Nanobody variants against Thermus thermophilus CutA

A binder at this site on CutA, the divalent-cation tolerance protein of Thermus thermophilus, faces mixed chemistry: small nonpolar patches lie among charged side chains, beside the polar backbone of a helix running into a loop. All structures and binding effects here are computed, not measured, and may be mistaken.

Target: MEEVVLITVPSEEVARTIAKALVEERLAACVNIVPGLTSIYRWQGEVVEDQELLLLVKTTTHAFPKLKERVKALHPYTVPEIVALPIAEGNREYLDWLRENTG

Starting nanobody: QVQLVESGGGMVQPGGSLRLSCAASGFTGDNYYDSWVRRAPGKGPEWVSYIIEKEGLILYADSVKGRFTISRDNAKNTLYLQMNSLKPEDTALYYCARRDDDNLDLEYWGQGTQVTVSS

In silico complex, binder last:
């Protein structure tokens, strides 16, 4: 099953490092790096605000366990945001390409 | 037991330099993932730099890139942060943090060293 994985990263350098590793190692077919993310969250009882980037990672359910472990190693946060969403529908030719380039 | 102890903080004028040290003791693993993280008064934590020796990888926050350099002396079990061209915005309590490759969910922290940049 095809998935989009959402990963929040603290800098462009981290974003590029993770994105390149996932594609080179065939843990993802494609990664989009989206700048301009403002994160607002509660940390140790306080509401804090950060500027970050969002990775849109195109992968499969089968690849996800190894993808998660790889991201945890490369990501400077101990508990990085890694959330998978199933792709319900898509352009069949694109989804075929996605599966062929993952695994 | 395991311990991380930061030192080298202090007061410095804008444009100055400081070198922070983080002495590690009691760790028995082979590969570590080391970070510098800072907290300014009234703000949340800001990741500063990350080094993964196993990967040959060094990463910096955009706000410090080109001014700060992370390094490690394995013979001394010490992590360093060389801070050049310091700005008032760099004023913070600086912590080192370490994860063992064998358990990336567990992170150890030092108690921090204060850096104050003011005229």
């Amino acid at each position: 099953m095809e998935e989009v994985v959402l990963i929040t990263v603290p800098s462009e350098e981290v974003a590029r490092t993770i994105a390149k590793a996932l594609v080179e190692e065939r843990l993802a077919a494609c990664v989009n790096i989206v700048p301009g993310l403002t994160s607002i969250y509660r940390w140790q009882g306080e509401v804090v605000e950060d500027q970050e980037l969002l990775l849109l990672v195109k992968t499969t359910t089968h690849a996800f366990p190894k993808l998660k472990e790889r991201v945890k190693a490369l990501h400077p946060y101990t508990v990085p945001e890694i959330v998978a969403l199933p792709i319900a529908e898509g352009n069949r030719e694109y989804l075929d390409w996605l599966r062929e380039n993952t695994g | 037991q395991v311990q991380l102890v930061e030192s080298g903080g202090g007061m410095v004028q804008p444009g100055g330099s400081l070198r922070l040290s983080c002495a590690a003791s009691g760790f028995t693993g082979d590969n570590y993932y080391d970070s510098w993280v800072r907290r300014a008064p009234g703000k949340g934590p800001e990741w500063v730099s990350y080094i993964i020796e196993k990967e040959g990888l060094i990463l910096y926050a955009d706000s410090v890139k080109g001014r700060f350099t992370i390094s490690r002396d394995n013979a001394k079990n010490t992590l360093y942060l060389q801070m050049n061209s310091l700005k008032p915005e760099d004023t913070a309590l600086y912590y080192c943090a370490r994860r063992d490759d064998d358990n990336l969910d567990l992170e150890y922290w030092g108690q921090g060293t204060q850096v104050t940049v003011s005229s």

Numbering is sequential along each chain, not an antibody scheme. Each candidate makes substitutions in the current lead, initially the starting nanobody.

The first candidate combines Y33R, L57I and N103D. Y33 in CDR1 rests on target A73, L57 in CDR2 on target T17, and N103 in CDR3 has no lasting contact. Assessed against the target, it shows no change in predicted affinity. R33 hydrogen-bonds to the backbone of target A73 and H75, but binder Y50 loses those same bonds, so the exchange may cancel out.

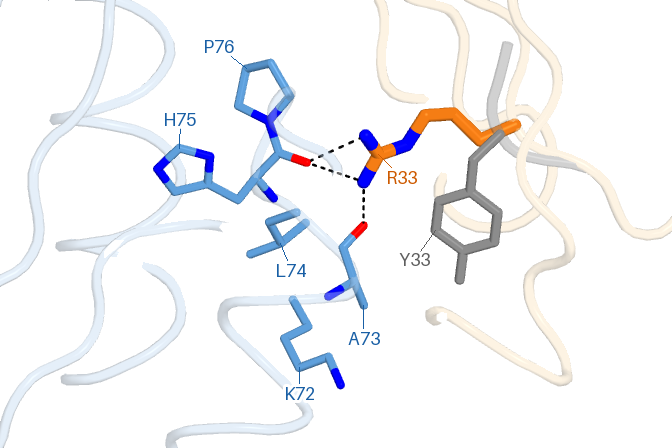
Y33R near target A73 and H75, with the old side chain gray, the new one orange and target residues blue. In every panel, a dashed line is a polar contact in that particular model; the description keeps to bonds found in a majority of the models.

Y33F removes the hydroxyl from the ring on target A73, while R99E replaces a CDR3 arginine that touches target T78 and bonds to the backbone of K72 and H75. Together they yield a far looser predicted binder. No reliable complex emerges, though carbonyls at a helix end would plausibly repel glutamate.

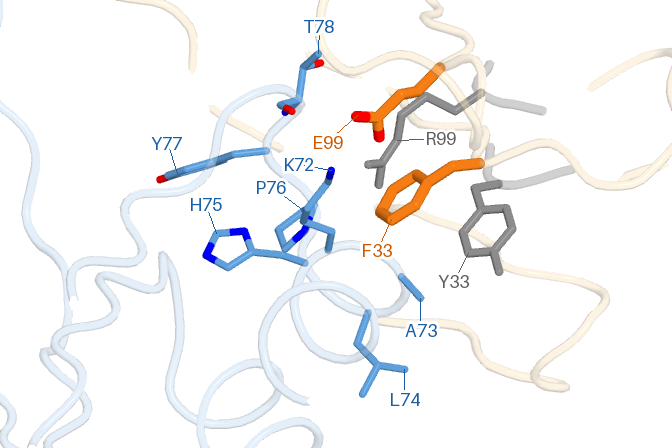
R99E and Y33F beside target K72 through T78.

I52L, L57Q and E107N alter side chains that meet target L74, T17 and T78, respectively. The computed reading is probably no real difference. L52 keeps its packing, Q57 gains a hydrogen bond to target T17 and N107 loses one to T78, suggesting some latitude at these positions.

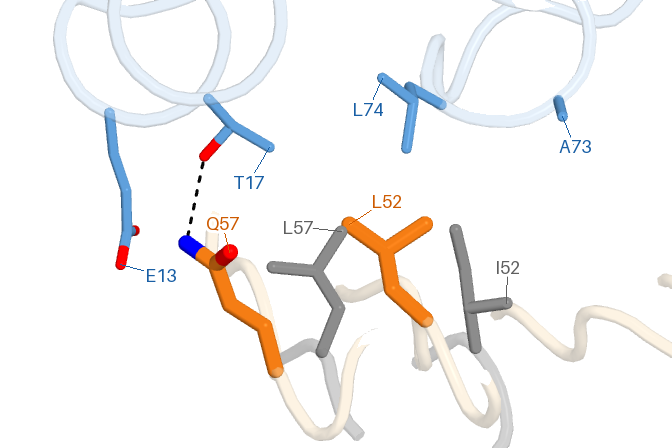
I52L and L57Q near target T17 and L74.

L57I, at the target T17 contact, is paired with D101S, at a CDR3 position without a steady partner. The predicted verdict is neutral for binding. I57 only grazes target T17 and L74, and S101 stays free. A new salt bridge from binder R39 to target E46 brings no evident benefit.

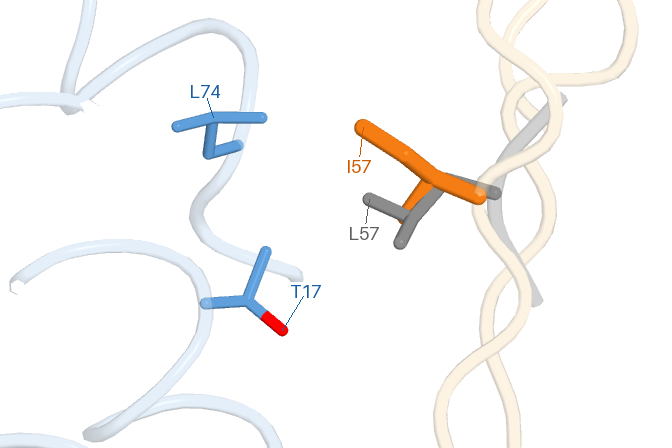
L57I beside target T17 and L74.

Another candidate takes L57I, again facing target T17, with N103D at the unengaged asparagine. Relative to the current lead, modelled affinity stays at baseline. I57 packs much as leucine does and D103 finds no partner, consistent with a conservative exchange.

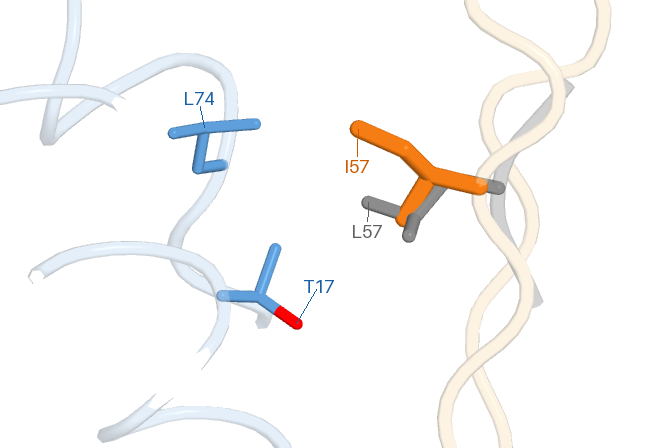
L57I with target T17 and L74.

E55Q neutralizes the CDR2 salt-bridge partner of target R70, and R99F replaces the donor to the target's K72 and H75 backbone. The prediction is a large affinity loss, with no dependable binding geometry. Phenylalanine cannot donate hydrogen bonds, but the missing charge at 55 may also matter.

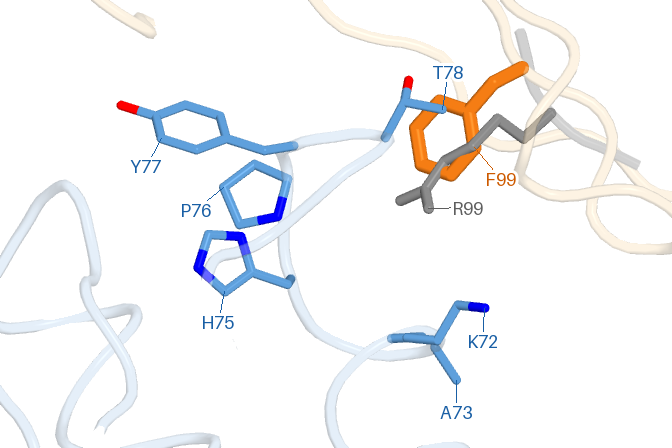
R99F near target K72, H75 and T78.

R99K changes that same backbone donor, and D101L replaces the aspartate that lacks a partner. Against the target, this variant shows a predicted gain in affinity and becomes the current lead. K99 keeps both backbone bonds, while L101 settles on target A73 and binder Y33 shifts to target H75. Covering alanine's methyl group with leucine may help, although neither substitution is tested alone.

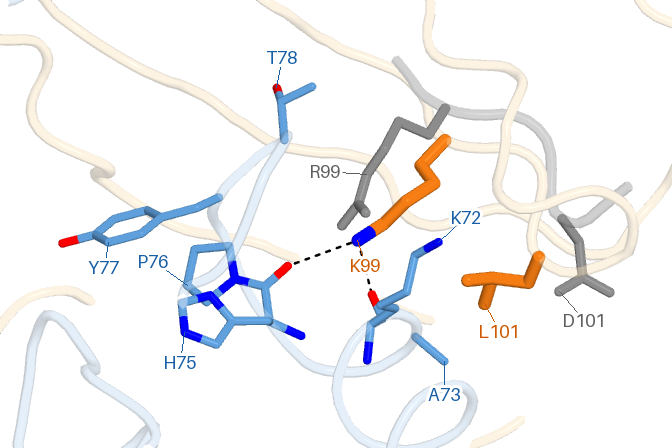
R99K and D101L near target K72, A73 and H75.

Y33W enlarges the ring now on target H75, and L57M lengthens the side chain on target T17. Applied to the current lead, they yield a much weaker predicted binder. W33 lies against target P76, and M57 reaches both T17 and L74. These contacts do not explain the loss, though crowding is possible.

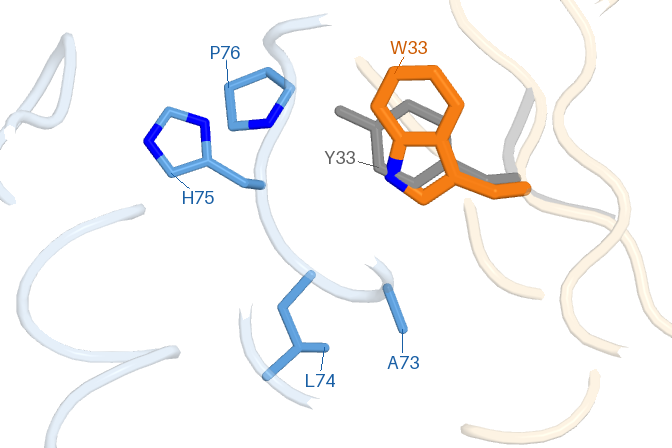
Y33W beside target A73 through P76.

In CDR3, L104Q replaces a leucine against target E69 and A73, and E107Q a glutamate hydrogen-bonded to target T78. Predicted affinity is probably no different. Q104 bonds to the backbone of target E69 and A73 while Q107 disengages, perhaps an even trade.

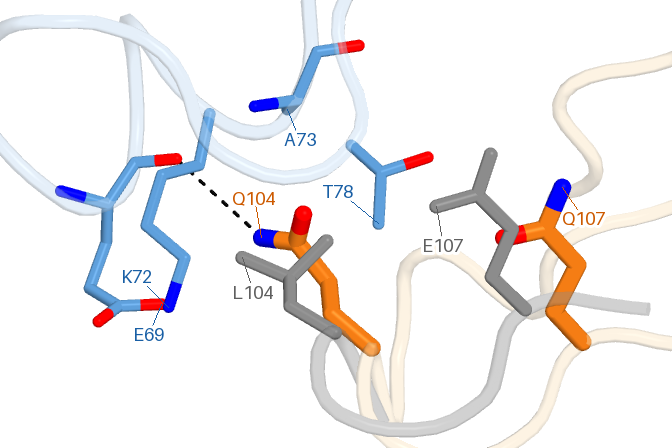
L104Q and E107Q near target E69, A73 and T78.

Y50L replaces a CDR2 tyrosine that packs against target L74 and bonds to its backbone, and L101V shortens the residue on target A73. The modelled verdict is destabilizing for binding. L50 merely brushes target L74 and P76, and V101 hardly reaches A73, so both may be too short.

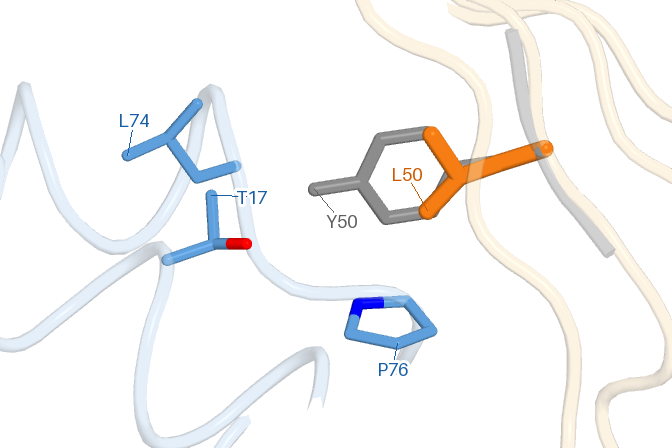
Y50L near target L74 and P76.

Y33Q and L57I change the residues resting on target H75 and T17. With the current lead as baseline, they raise predicted affinity greatly, and both are carried forward. Q33 bonds to the backbone of target A73 and H75, I57 stays on T17, and binder K99 adds a bond to the target Y77 backbone. The earlier neutral candidates containing L57I hint that the smaller residue at 33 matters more, without isolating it.

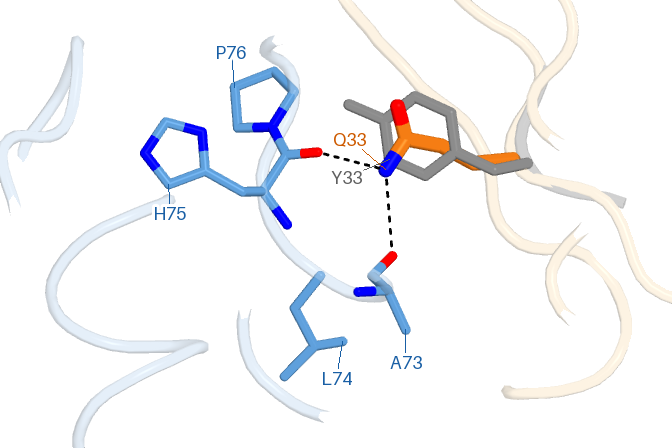
Y33Q near target A73 and H75.

Q33F replaces that backbone-bonding amide, and L59N a CDR2 leucine lying across target E13, V14 and T17. The result is predicted parity in affinity. F33 packs along target A73 through P76, and N59 hydrogen-bonds to T17. Packing may therefore stand in for hydrogen bonding at 33.

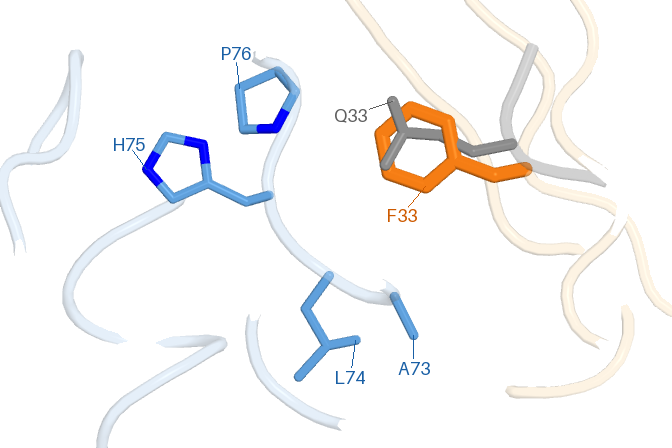
Q33F beside target A73 through P76.

Q33H, K99R and N103D come together. Q33 bonds to the target backbone at A73 and H75, K99 does so at K72, H75 and Y77, and N103 is unengaged. The variant shows a slight gain in computed affinity and becomes the current lead. H33 keeps only the A73 bond, D103 stays free, and R99 adds target P76. Arginine's broader array of donors may account for the edge.

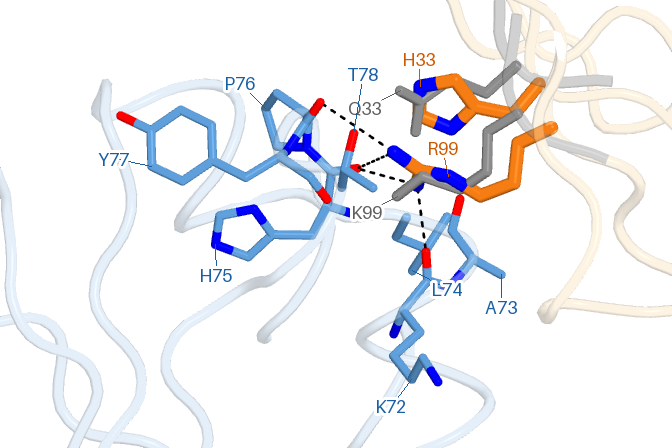
K99R and Q33H beside target K72 through T78.

H33L replaces the histidine bonded to target A73, and L106K changes a CDR3 residue with no stable contact. They yield a binder predicted to match the current lead. L33 only skims target A73 through H75 and K106 finds no partner, again suggesting that a hydrogen bond at 33 is optional.

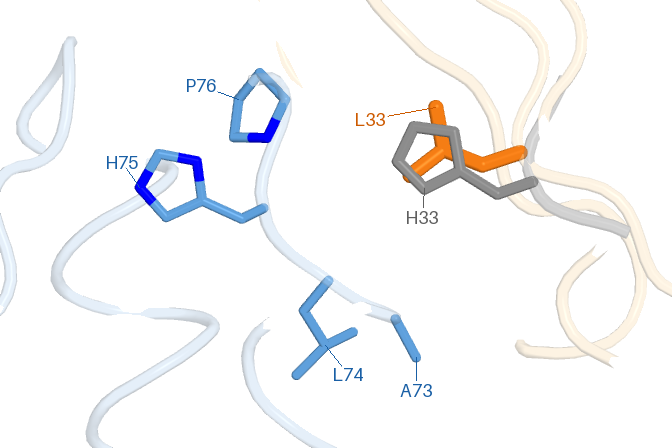
H33L near target A73, L74 and H75.

Y50I replaces the ring that covers target L74 and P76 and bonds to the L74 backbone, while I57Y enlarges the residue on target T17. The computed reading is a probable large loss in affinity. I50 scarcely reaches target L74, and Y57 packs against T17 and L74. A ring at 57 apparently cannot make up for one lost at 50, and may itself fit poorly.

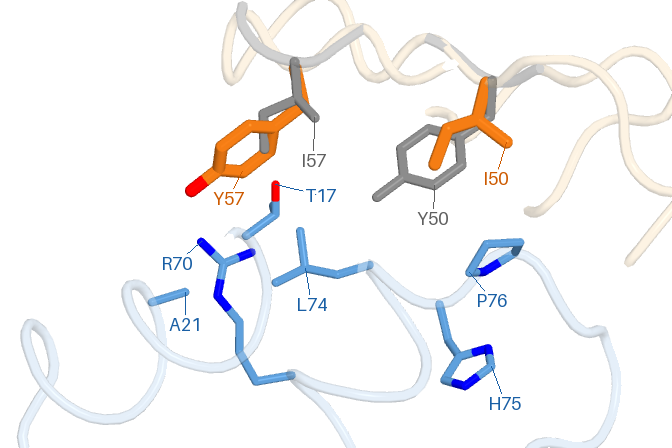
I57Y and Y50I near target T17, L74 and P76.

Y50V shortens that same tyrosine on target L74 and P76, and E107N replaces the hydrogen-bond partner of target T78. The predicted effect is destabilizing for binding. V50 loses steady contact, while N107 touches T78 without bonding. Since E107N also appears in a neutral candidate, the missing tyrosine is the likelier cause.

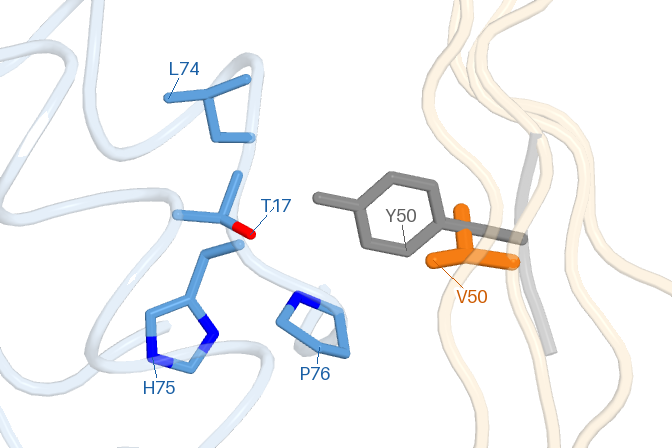
Y50V near target L74 and P76.

The best design overall carries Y33H, L57I, D101L and N103D, with arginine back at 99. It is predicted to bind far better than the start, through a confidently modelled interface.

Final nanobody: QVQLVESGGGMVQPGGSLRLSCAASGFTGDNYHDSWVRRAPGKGPEWVSYIIEKEGIILYADSVKGRFTISRDNAKNTLYLQMNSLKPEDTALYYCARRDLDDLDLEYWGQGTQVTVSS

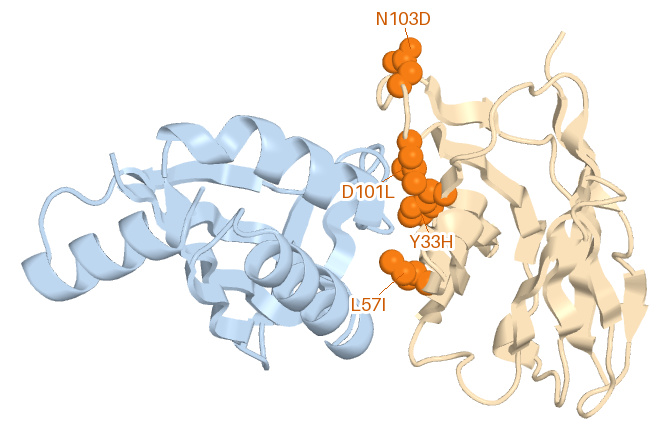
The final complex, with the target pale blue, the binder pale orange and side chains that differ from the start as orange spheres.

The predictions favor a binder that satisfies the target backbone from K72 to Y77 and covers the nonpolar surface alongside it. That means a cationic donor, arginine or lysine, at binder position 99, tyrosine at 50 against target L74 and P76, and probably leucine at 101 over target A73. At binder position 33, fit seems to count more than polarity: glutamine, histidine, phenylalanine and leucine all serve, while the longer tyrosine, arginine and tryptophan appear only in designs predicted to be weaker.

Around this core, the favored design places I57 and L59 on target T17, framework W47 on target P10, V14 and P76, and P45 on target W43, with salt bridges from E55 to target R70 and from K65 to target E13. Binder positions 103, 104, 106 and 107 appear to tolerate the polar substitutions tried. The predictions argue against glutamate or phenylalanine at 99, aliphatic residues at 50, and possibly tryptophan at 33 and methionine or tyrosine at 57, though each warning rests on candidates with more than one substitution.